Scientist: The target is DNA-directed RNA polymerase subunit omega from Pseudomonadota: MARVTVEDCLDNLENRFELVMVASKRARQLAVGGKDAKVEWENDKPTVVALREISAGLIDRSVLEDAEEF

The starting nanobody, numbered sequentially along its chain, is: QVQLVESGGGLVQAGGSLRLSCTASGYSLSIFNMAWYRQAPGKERELVAAIGRTGVAVYADSVKGRFTISRDNTKNTVSLQMDSLKPEDTAVYYCNARLFIRGNWRPEEFWGQGTQVTVSS

Co-folded model of the target and the binder:
């Protein structure tokens, strides 16, 4: 049972394809890329944290421009 | 042009409460993802809380359980209820609005002038 829905995230992104790309990139940044979460973790997995960030408008498509360190 | 105005800051004793408000002129806040940031002297500006257009609220770990962000689109306001305040919460608090525009690579972002919150021990 998710505290955030796909529709909450899609309100801030172009489409479902972009959501998968942005959420995946951000989740990797949080899990192995050395980036700090903008929100509390609440014992959530990195993908759920990324979705919460997106739904609140804190993370957008520009994350795709970030360099991949791994 | 979006103009954000914060109010409700002030001096309060530790353990006390304050409620910050953010309003806008010229635009309905319902089109924005809204957030509160704060900046203490000598520190970087940090996120406190954010609320998406659909009402999803998120919080920094340091304030979870003590602060509540809310929006009231009929009054065109976003508020931050701050309870159980600590001296560490002393900072200038800024209202932030981000506008997602389909087709634009980056959202437009707007900031208020800030309101001082001081928590004495």
């Amino acid at each position: 049972m998710a505290r955030v829905t796909v529709e909450d995230c899609l309100d801030n992104l172009e489409n479902r394809f972009e959501l998968v790309m942005v959420a995946s990139k951000r989740a990797r940044q949080l899990a192995v890329g050395g980036k700090d979460a903008k929100v509390e973790w609440e014992n959530d997995k990195p993908t759920v944290v990324a979705l919460r960030e997106i739904s609140a408008g804190l993370i957008d498509r520009s994350v795709l421009e970030d360099a991949e360190e791994f | 042009q979006v103009q954000l105005v914060e109010s409700g800051g002030g001096l309060v004793q530790a353990g006390g409460s304050l409620r910050l408000s953010c309003t806008a002129s010229g635009y309905s806040l319902s089109i924005f993802n809204m957030a509160w940031y704060r900046q203490a002297p000598g520190k970087e500006r940090e996120l406190v809380a954010a609320i998406g257009r659909t009402g999803v609220a998120v919080y920094a770990d340091s304030v979870k359980g003590r602060f509540t962000i809310s929006r009231d689109n009929t009054k065109n306001t976003v508020s931050l209820q701050m309870d159980s305040l600590k001296p560490e919460d002393t900072a200038v608090y800024y209202c932030n609005a981000r506008l997602f525009i389909r087709g634009n690579w980056r959202p437009e972002e707007f900031w208020g002038q800030g309101t001082q919150v001081t928590v004495s021990s």

Colleague: All structures and binding outcomes here are computed predictions, not measurements.

Scientist: Take N33L with V58P. The binder's N33, in CDR1, hydrogen-bonds to target N12 and rests against A56 and G57. Its V58, in CDR2, touches target V39 and A56. Is the mutant a stronger or weaker binder than the start?

Colleague: Weaker, by prediction, with no reliable docked arrangement. Leucine cannot make asparagine's side-chain hydrogen bond, and proline may distort the CDR2 strand. Either could be responsible. The start remains the current lead.

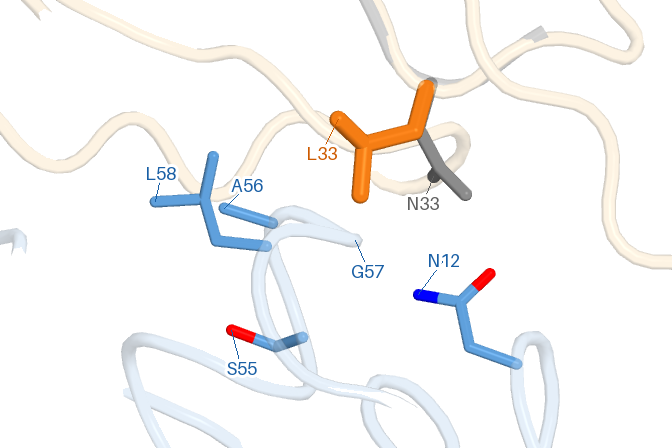
N33L overlaid on the earlier pose near target N12, A56 and G57, with the old side chain gray, the new one orange and target residues blue. Only one of the repeated predictions is pictured each time, with dashes for its possible hydrogen bonds; the discussion ignores those that don't recur across predictions.

Scientist: Next are V56N, V58Y and W105Q. Binder V56 touches target D8 and S55, and V58 meets V39 and A56. In CDR3, W105 lies against target R61, S62 and E65, hydrogen-bonding to E65. Is this worth synthesizing for tighter binding?

Colleague: No, it is predicted to bind worse, and its placement is uncertain. Two nonpolar side chains turn polar, and tyrosine may be too bulky at 58, but the effects can't be separated.

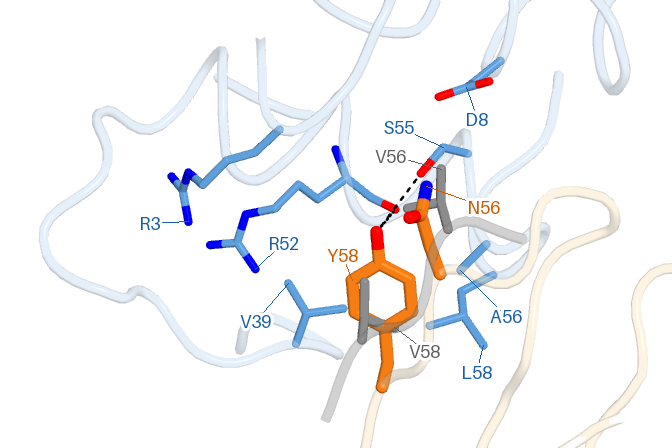
V58Y and V56N near target D8, V39, S55 and A56.

Scientist: What is the net effect of G52Y, T54N and Y59N, all in CDR2? G52 grazes target S55 and A56, T54 hydrogen-bonds to target D8 and touches D11, and Y59 makes a backbone-to-backbone hydrogen bond with target E40.

Colleague: A predicted loss, without a dependable pose. A large ring may not fit where glycine approaches the target's helix, though the other mutations could contribute.

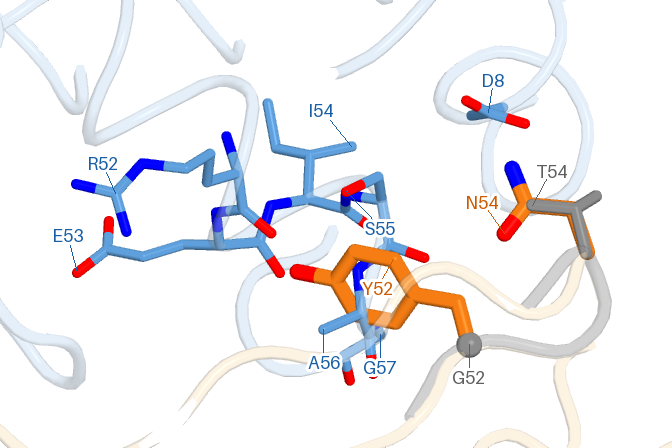
G52Y and T54N overlaid on the earlier pose near target D8, S55 and A56.

Scientist: Now T54S, R102K and W105L. T54 contacts target D8 and D11, R102 in CDR3 hydrogen-bonds to the backbone of target L13 and E14, and W105 covers target R61, S62 and E65. Stronger or weaker?

Colleague: Stronger in the prediction, so all three enter the current lead. S54 keeps the hydrogen bond to D8, K102 rests against E14, and L105 touches S62 and E65. Hydrogen bonds at 102 and 105 disappear, as do salt bridges from binder R53 to target D11 and binder R106 to target E65. The contacts don't explain the gain; perhaps smaller side chains let the loops settle more easily.

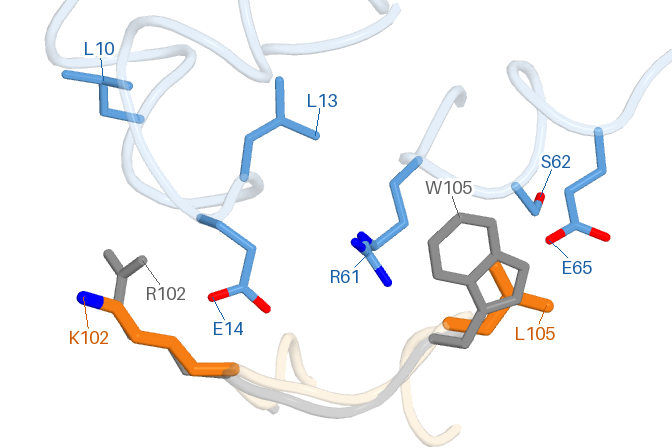
W105L and R102K near target L13, E14, S62 and E65.

Scientist: Is F100V with N104R, both in CDR3, worth making? F100 lies against target N12, L13 and E14, while N104 only brushes target E14 and R61.

Colleague: No, it is predicted to bind far worse, with no credible pose. Valine probably cannot cover the surface that the phenyl ring does, and arginine might be repelled by target R61.

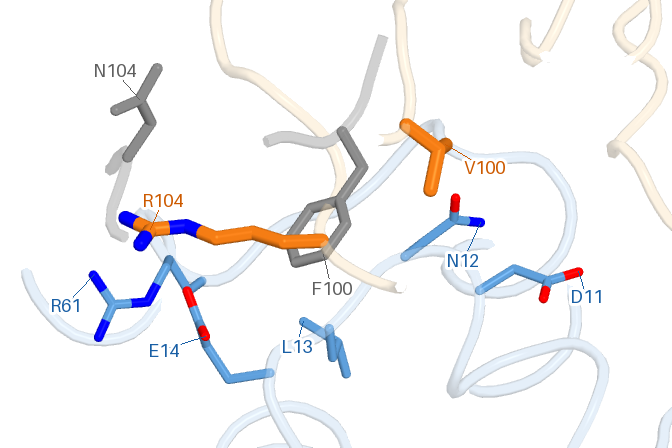
N104R and F100V overlaid on the earlier pose near target N12, L13, E14 and R61.

Scientist: What do S54K and L105Q do overall? S54 hydrogen-bonds to target D8, and L105 touches target S62 and E65.

Colleague: No net effect is predicted, so the current lead stays. K54 trades the hydrogen bond for a salt bridge with target D11. Q105 only skims target R61, and binder R106 leaves S62. Gains and losses may cancel, or both positions may be tolerant.

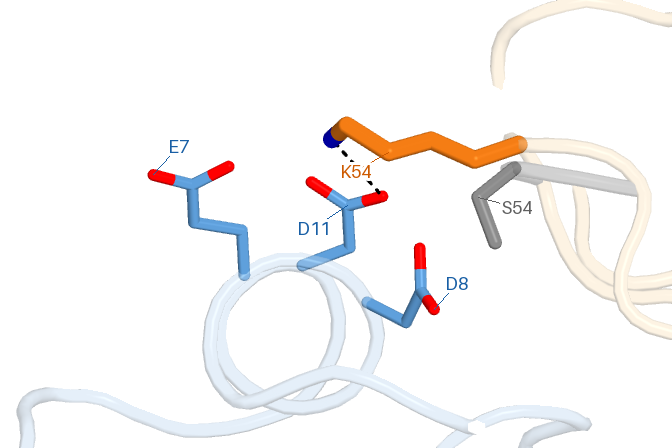
S54K near target E7, D8 and D11.

Scientist: And L105Y alone, replacing that leucine against target S62 and E65? Stronger or weaker?

Colleague: Neither; predicted binding is about equivalent, and leucine stays. Y105 hydrogen-bonds to target E65 and, through its backbone, to R61. Binder K102 gains a bond to target E14's backbone, while R106 loses contact with S62. Extra hydrogen bonds need not help, perhaps because these groups are already well satisfied by water.

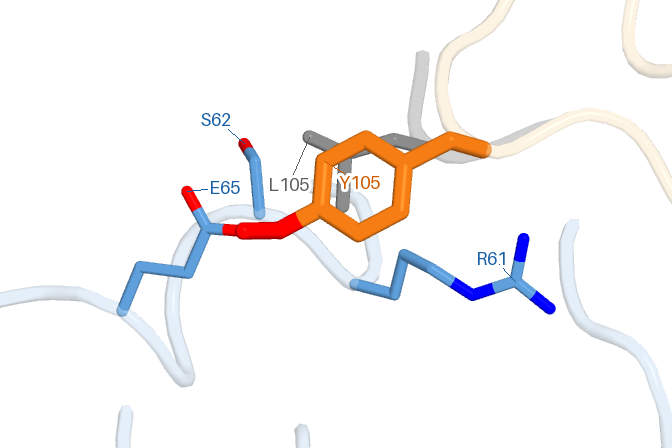
L105Y near target R61, S62 and E65.

Scientist: Consider R98G with N104D. R98, in CDR3, hydrogen-bonds to the backbone of target G57, and N104 lightly touches target E14 and R61. Worth synthesizing?

Colleague: No, binding is expected to be far worse, and no convincing complex emerges. Glycine removes the bonding side chain and may loosen the loop. Both mutations also make the binder more negative, which may suit this acidic surface poorly.

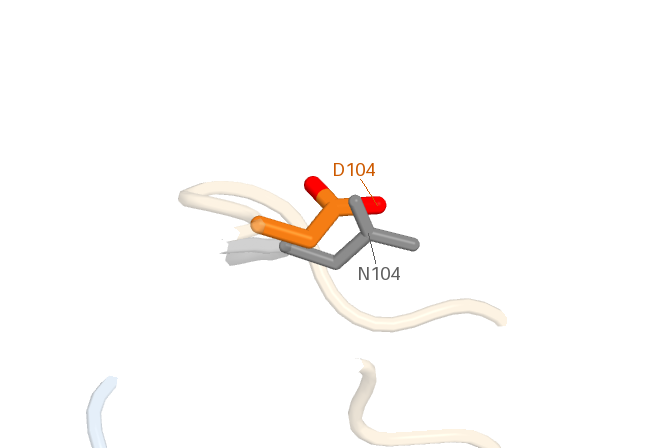
N104D, with no target residue close enough to be drawn.

Scientist: What is the net effect of S54D and F100L? S54 bonds to target D8, and F100 covers target N12, L13 and E14.

Colleague: A large predicted loss, with no trustworthy pose. Aspartate would face target D8 and D11, inviting repulsion. Leucine is hydrophobic but lacks the ring's flat face. Either could account for it.

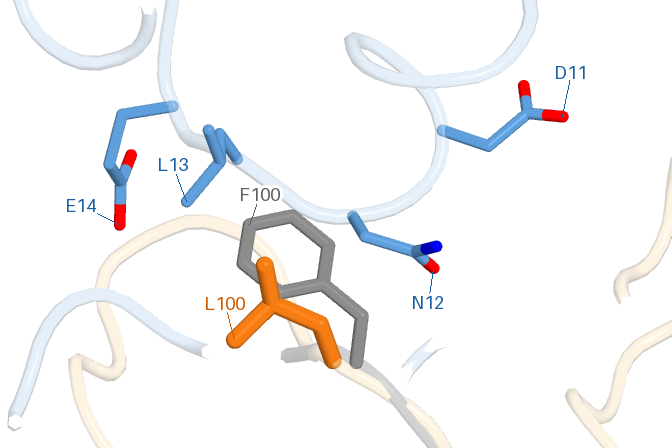
F100L overlaid on the earlier pose near target D11, N12, L13 and E14.

Scientist: Y59Q changes the binder residue whose backbone pairs with that of target E40. Stronger or weaker?

Colleague: Predicted stronger, and Q59 joins the current lead. The backbone hydrogen bond persists, showing that it doesn't need tyrosine. The gain belongs to this one mutation, but no new contact explains it.

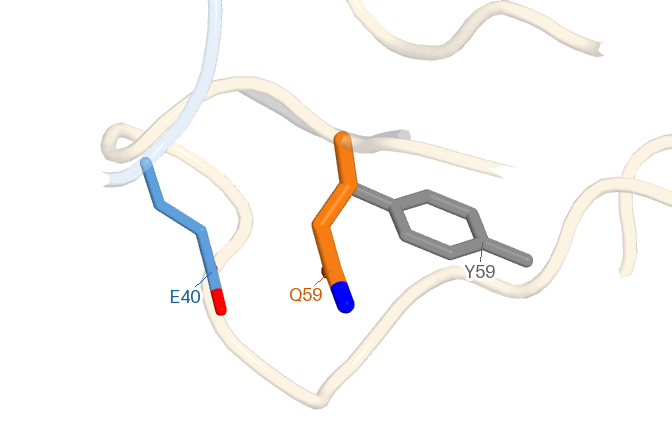
Y59Q near target E40.

Scientist: Would you make K102R, N104S and L105W together? K102 rests on target E14, N104 grazes target E14 and R61, and L105 now touches target R61, S62 and E65.

Colleague: No, the mutant is predicted to bind worse. Yet R102 makes a salt bridge and a hydrogen bond with E14, S104's backbone bonds to R61, and W105 bonds to E65. Those contacts don't explain the loss. It fits the idea that the original, bulkier pair at 102 and 105 is less suitable, although N104S clouds the comparison.

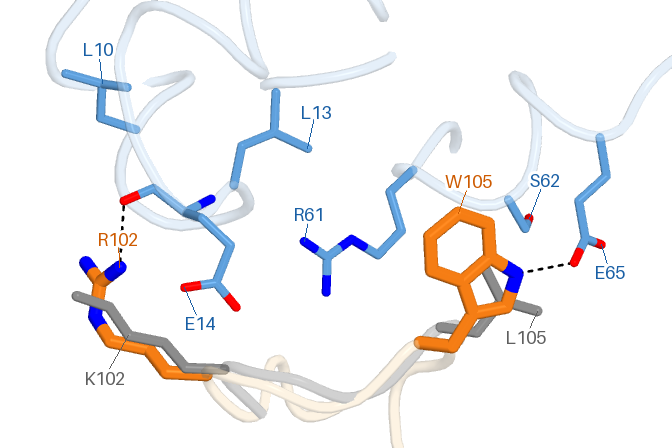
L105W and K102R near target E14, R61, S62 and E65.

Scientist: What about the net effect of R53P, G103S and P107D? In CDR2, R53 hydrogen-bonds to the backbone of target D11. In CDR3, G103's backbone bonds to target E14, and P107 sits against target D60.

Colleague: A large predicted loss, and the docking is unreliable. Proline removes a positive side chain beside D11, serine may strain a turn suited to glycine, and aspartate brings like charge toward D60. No single culprit is established.

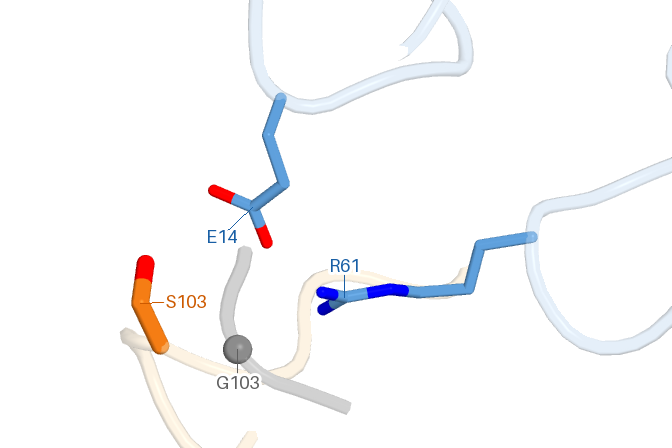
G103S overlaid on the earlier pose near target E14 and R61.

Scientist: Next, K102N with N104E. K102 lies against target E14, which N104 skims along with R61. Stronger or weaker?

Colleague: Much weaker in the prediction, with no well-defined pose. Removing a positive charge and adding a negative one near E14 is a plausible cause.

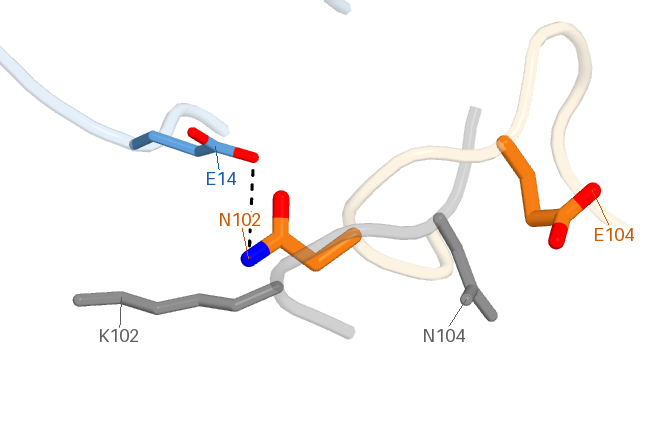
K102N and N104E near target E14.

Scientist: Is G52S with A57P worth synthesizing? Binder G52 has only glancing contact with target S55 and A56, and binder A57, also in CDR2, has no consistent target contact.

Colleague: Yes, likely: predicted binding improves, and both join the current lead. S52 hydrogen-bonds to target D8, and S54 adds a backbone bond to the same residue. Binder V56 moves from D8 to target R3, K102 bonds to target E14's backbone, and R53 loses its bond to D11's backbone. Serine seems small enough to fit while offering D8 a hydroxyl. P57 still makes no steady contact but may stiffen the loop, so neither gets sole credit.

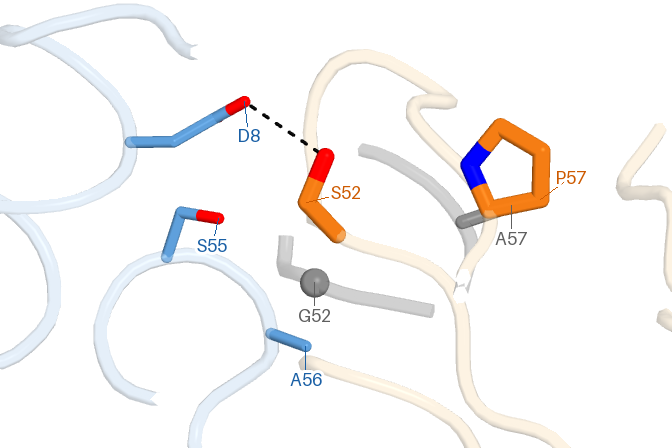
G52S and A57P near target D8, S55 and A56.

Scientist: What is the net effect of G103P alone, at the glycine whose backbone hydrogen-bonds to target E14?

Colleague: A large predicted loss. P103 scarcely reaches E14 and the pose shifts, with binder F100 leaving target L13 and binder K64 losing its salt bridge to target E40. Proline has no backbone NH to donate and restricts the turn, which probably disturbs the wider interface.

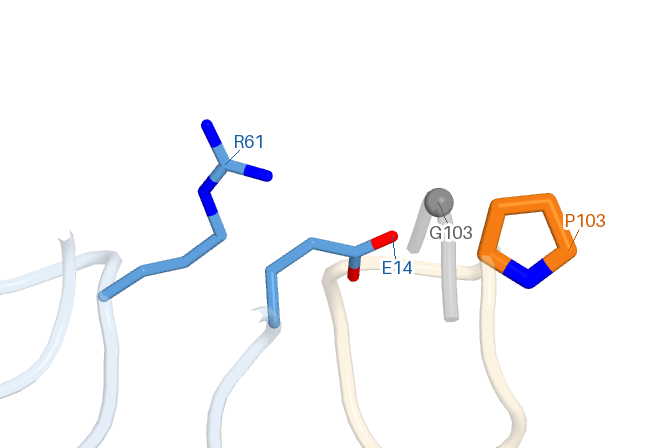
G103P near target E14 and R61.

Scientist: Now K102T, G103Q and L105G. K102 and G103 both hydrogen-bond to target E14, and L105 touches target R61 and S62. Stronger or weaker?

Colleague: Predicted to be far weaker, without a reliable complex. The mutant gives up lysine's charge, glycine's freedom to turn and leucine's contact surface all at once. The glycine may matter here too, but it isn't isolated.

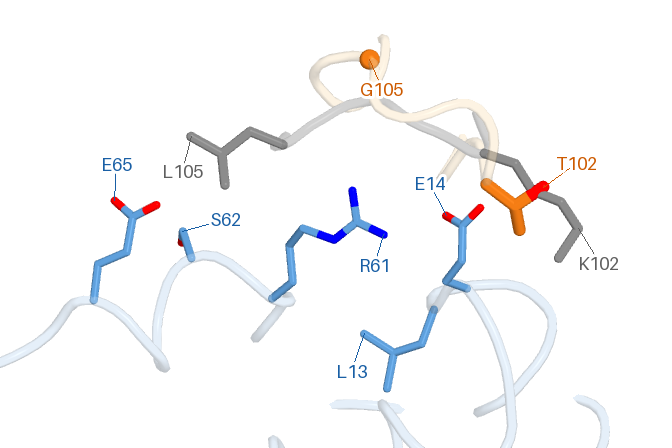
K102T and L105G overlaid on the earlier pose near target E14, R61 and S62.

Scientist: Is S54G with F100H worth making? S54 bonds to target D8 through both backbone and side chain, and F100 spans target D11, N12, L13 and E14.

Colleague: No, it is predicted to bind far worse. H100 still touches D11, N12 and L13 and hydrogen-bonds to E14, but G54 hardly meets D8. Binder S52 also loses packing against D8, and binder N104 and L105 lose their contacts with target R61. A weakened hold on D8, a more polar ring, or both could be responsible.

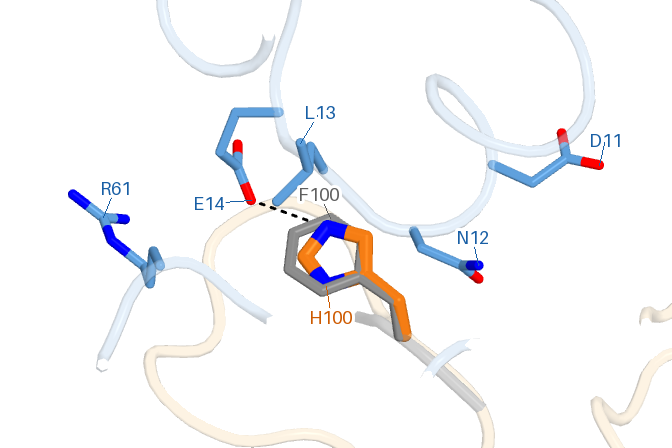
F100H near target D11, N12, L13 and E14.

Scientist: Which design is best overall?

Colleague: The one carrying G52S, T54S, A57P, Y59Q, R102K and W105L. It is predicted to bind far better than the start, with moderate confidence in its interface. Its sequence is: QVQLVESGGGLVQAGGSLRLSCTASGYSLSIFNMAWYRQAPGKERELVAAISRSGVPVQADSVKGRFTISRDNTKNTVSLQMDSLKPEDTAVYYCNARLFIKGNLRPEEFWGQGTQVTVSS

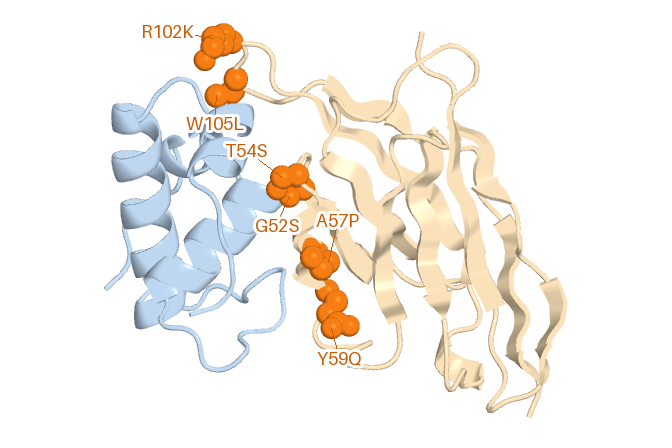
The final complex, with the target pale blue, the binder pale orange and side chains that differ from the start as orange spheres.

Scientist: So what does this target want from a binder?

Colleague: The predictions favor small hydrogen-bond donors at binder 52 and 54 facing target D8, with proline at 57 alongside and R53 pairing with target D11. They favor glutamine over tyrosine at 59, where the backbone meets target E40. Binder N33 bonds to target N12, and V58 touches target V39.

In CDR3, they favor R98 reaching target G57, phenylalanine at 100 over target D11 to E14, and lysine at 102 with glycine at 103 beside E14. Position 105 accepts leucine or tyrosine. Support for N33, R53, V58, R98 and F100 is less direct, since they change only in combination with other residues.

The predictions argue against proline at 103 and, more tentatively, against bulk at 52 or 58 and added negative charge near target D8, D11, E14 or D60. More hydrogen bonds and salt bridges do not by themselves mean better predicted binding.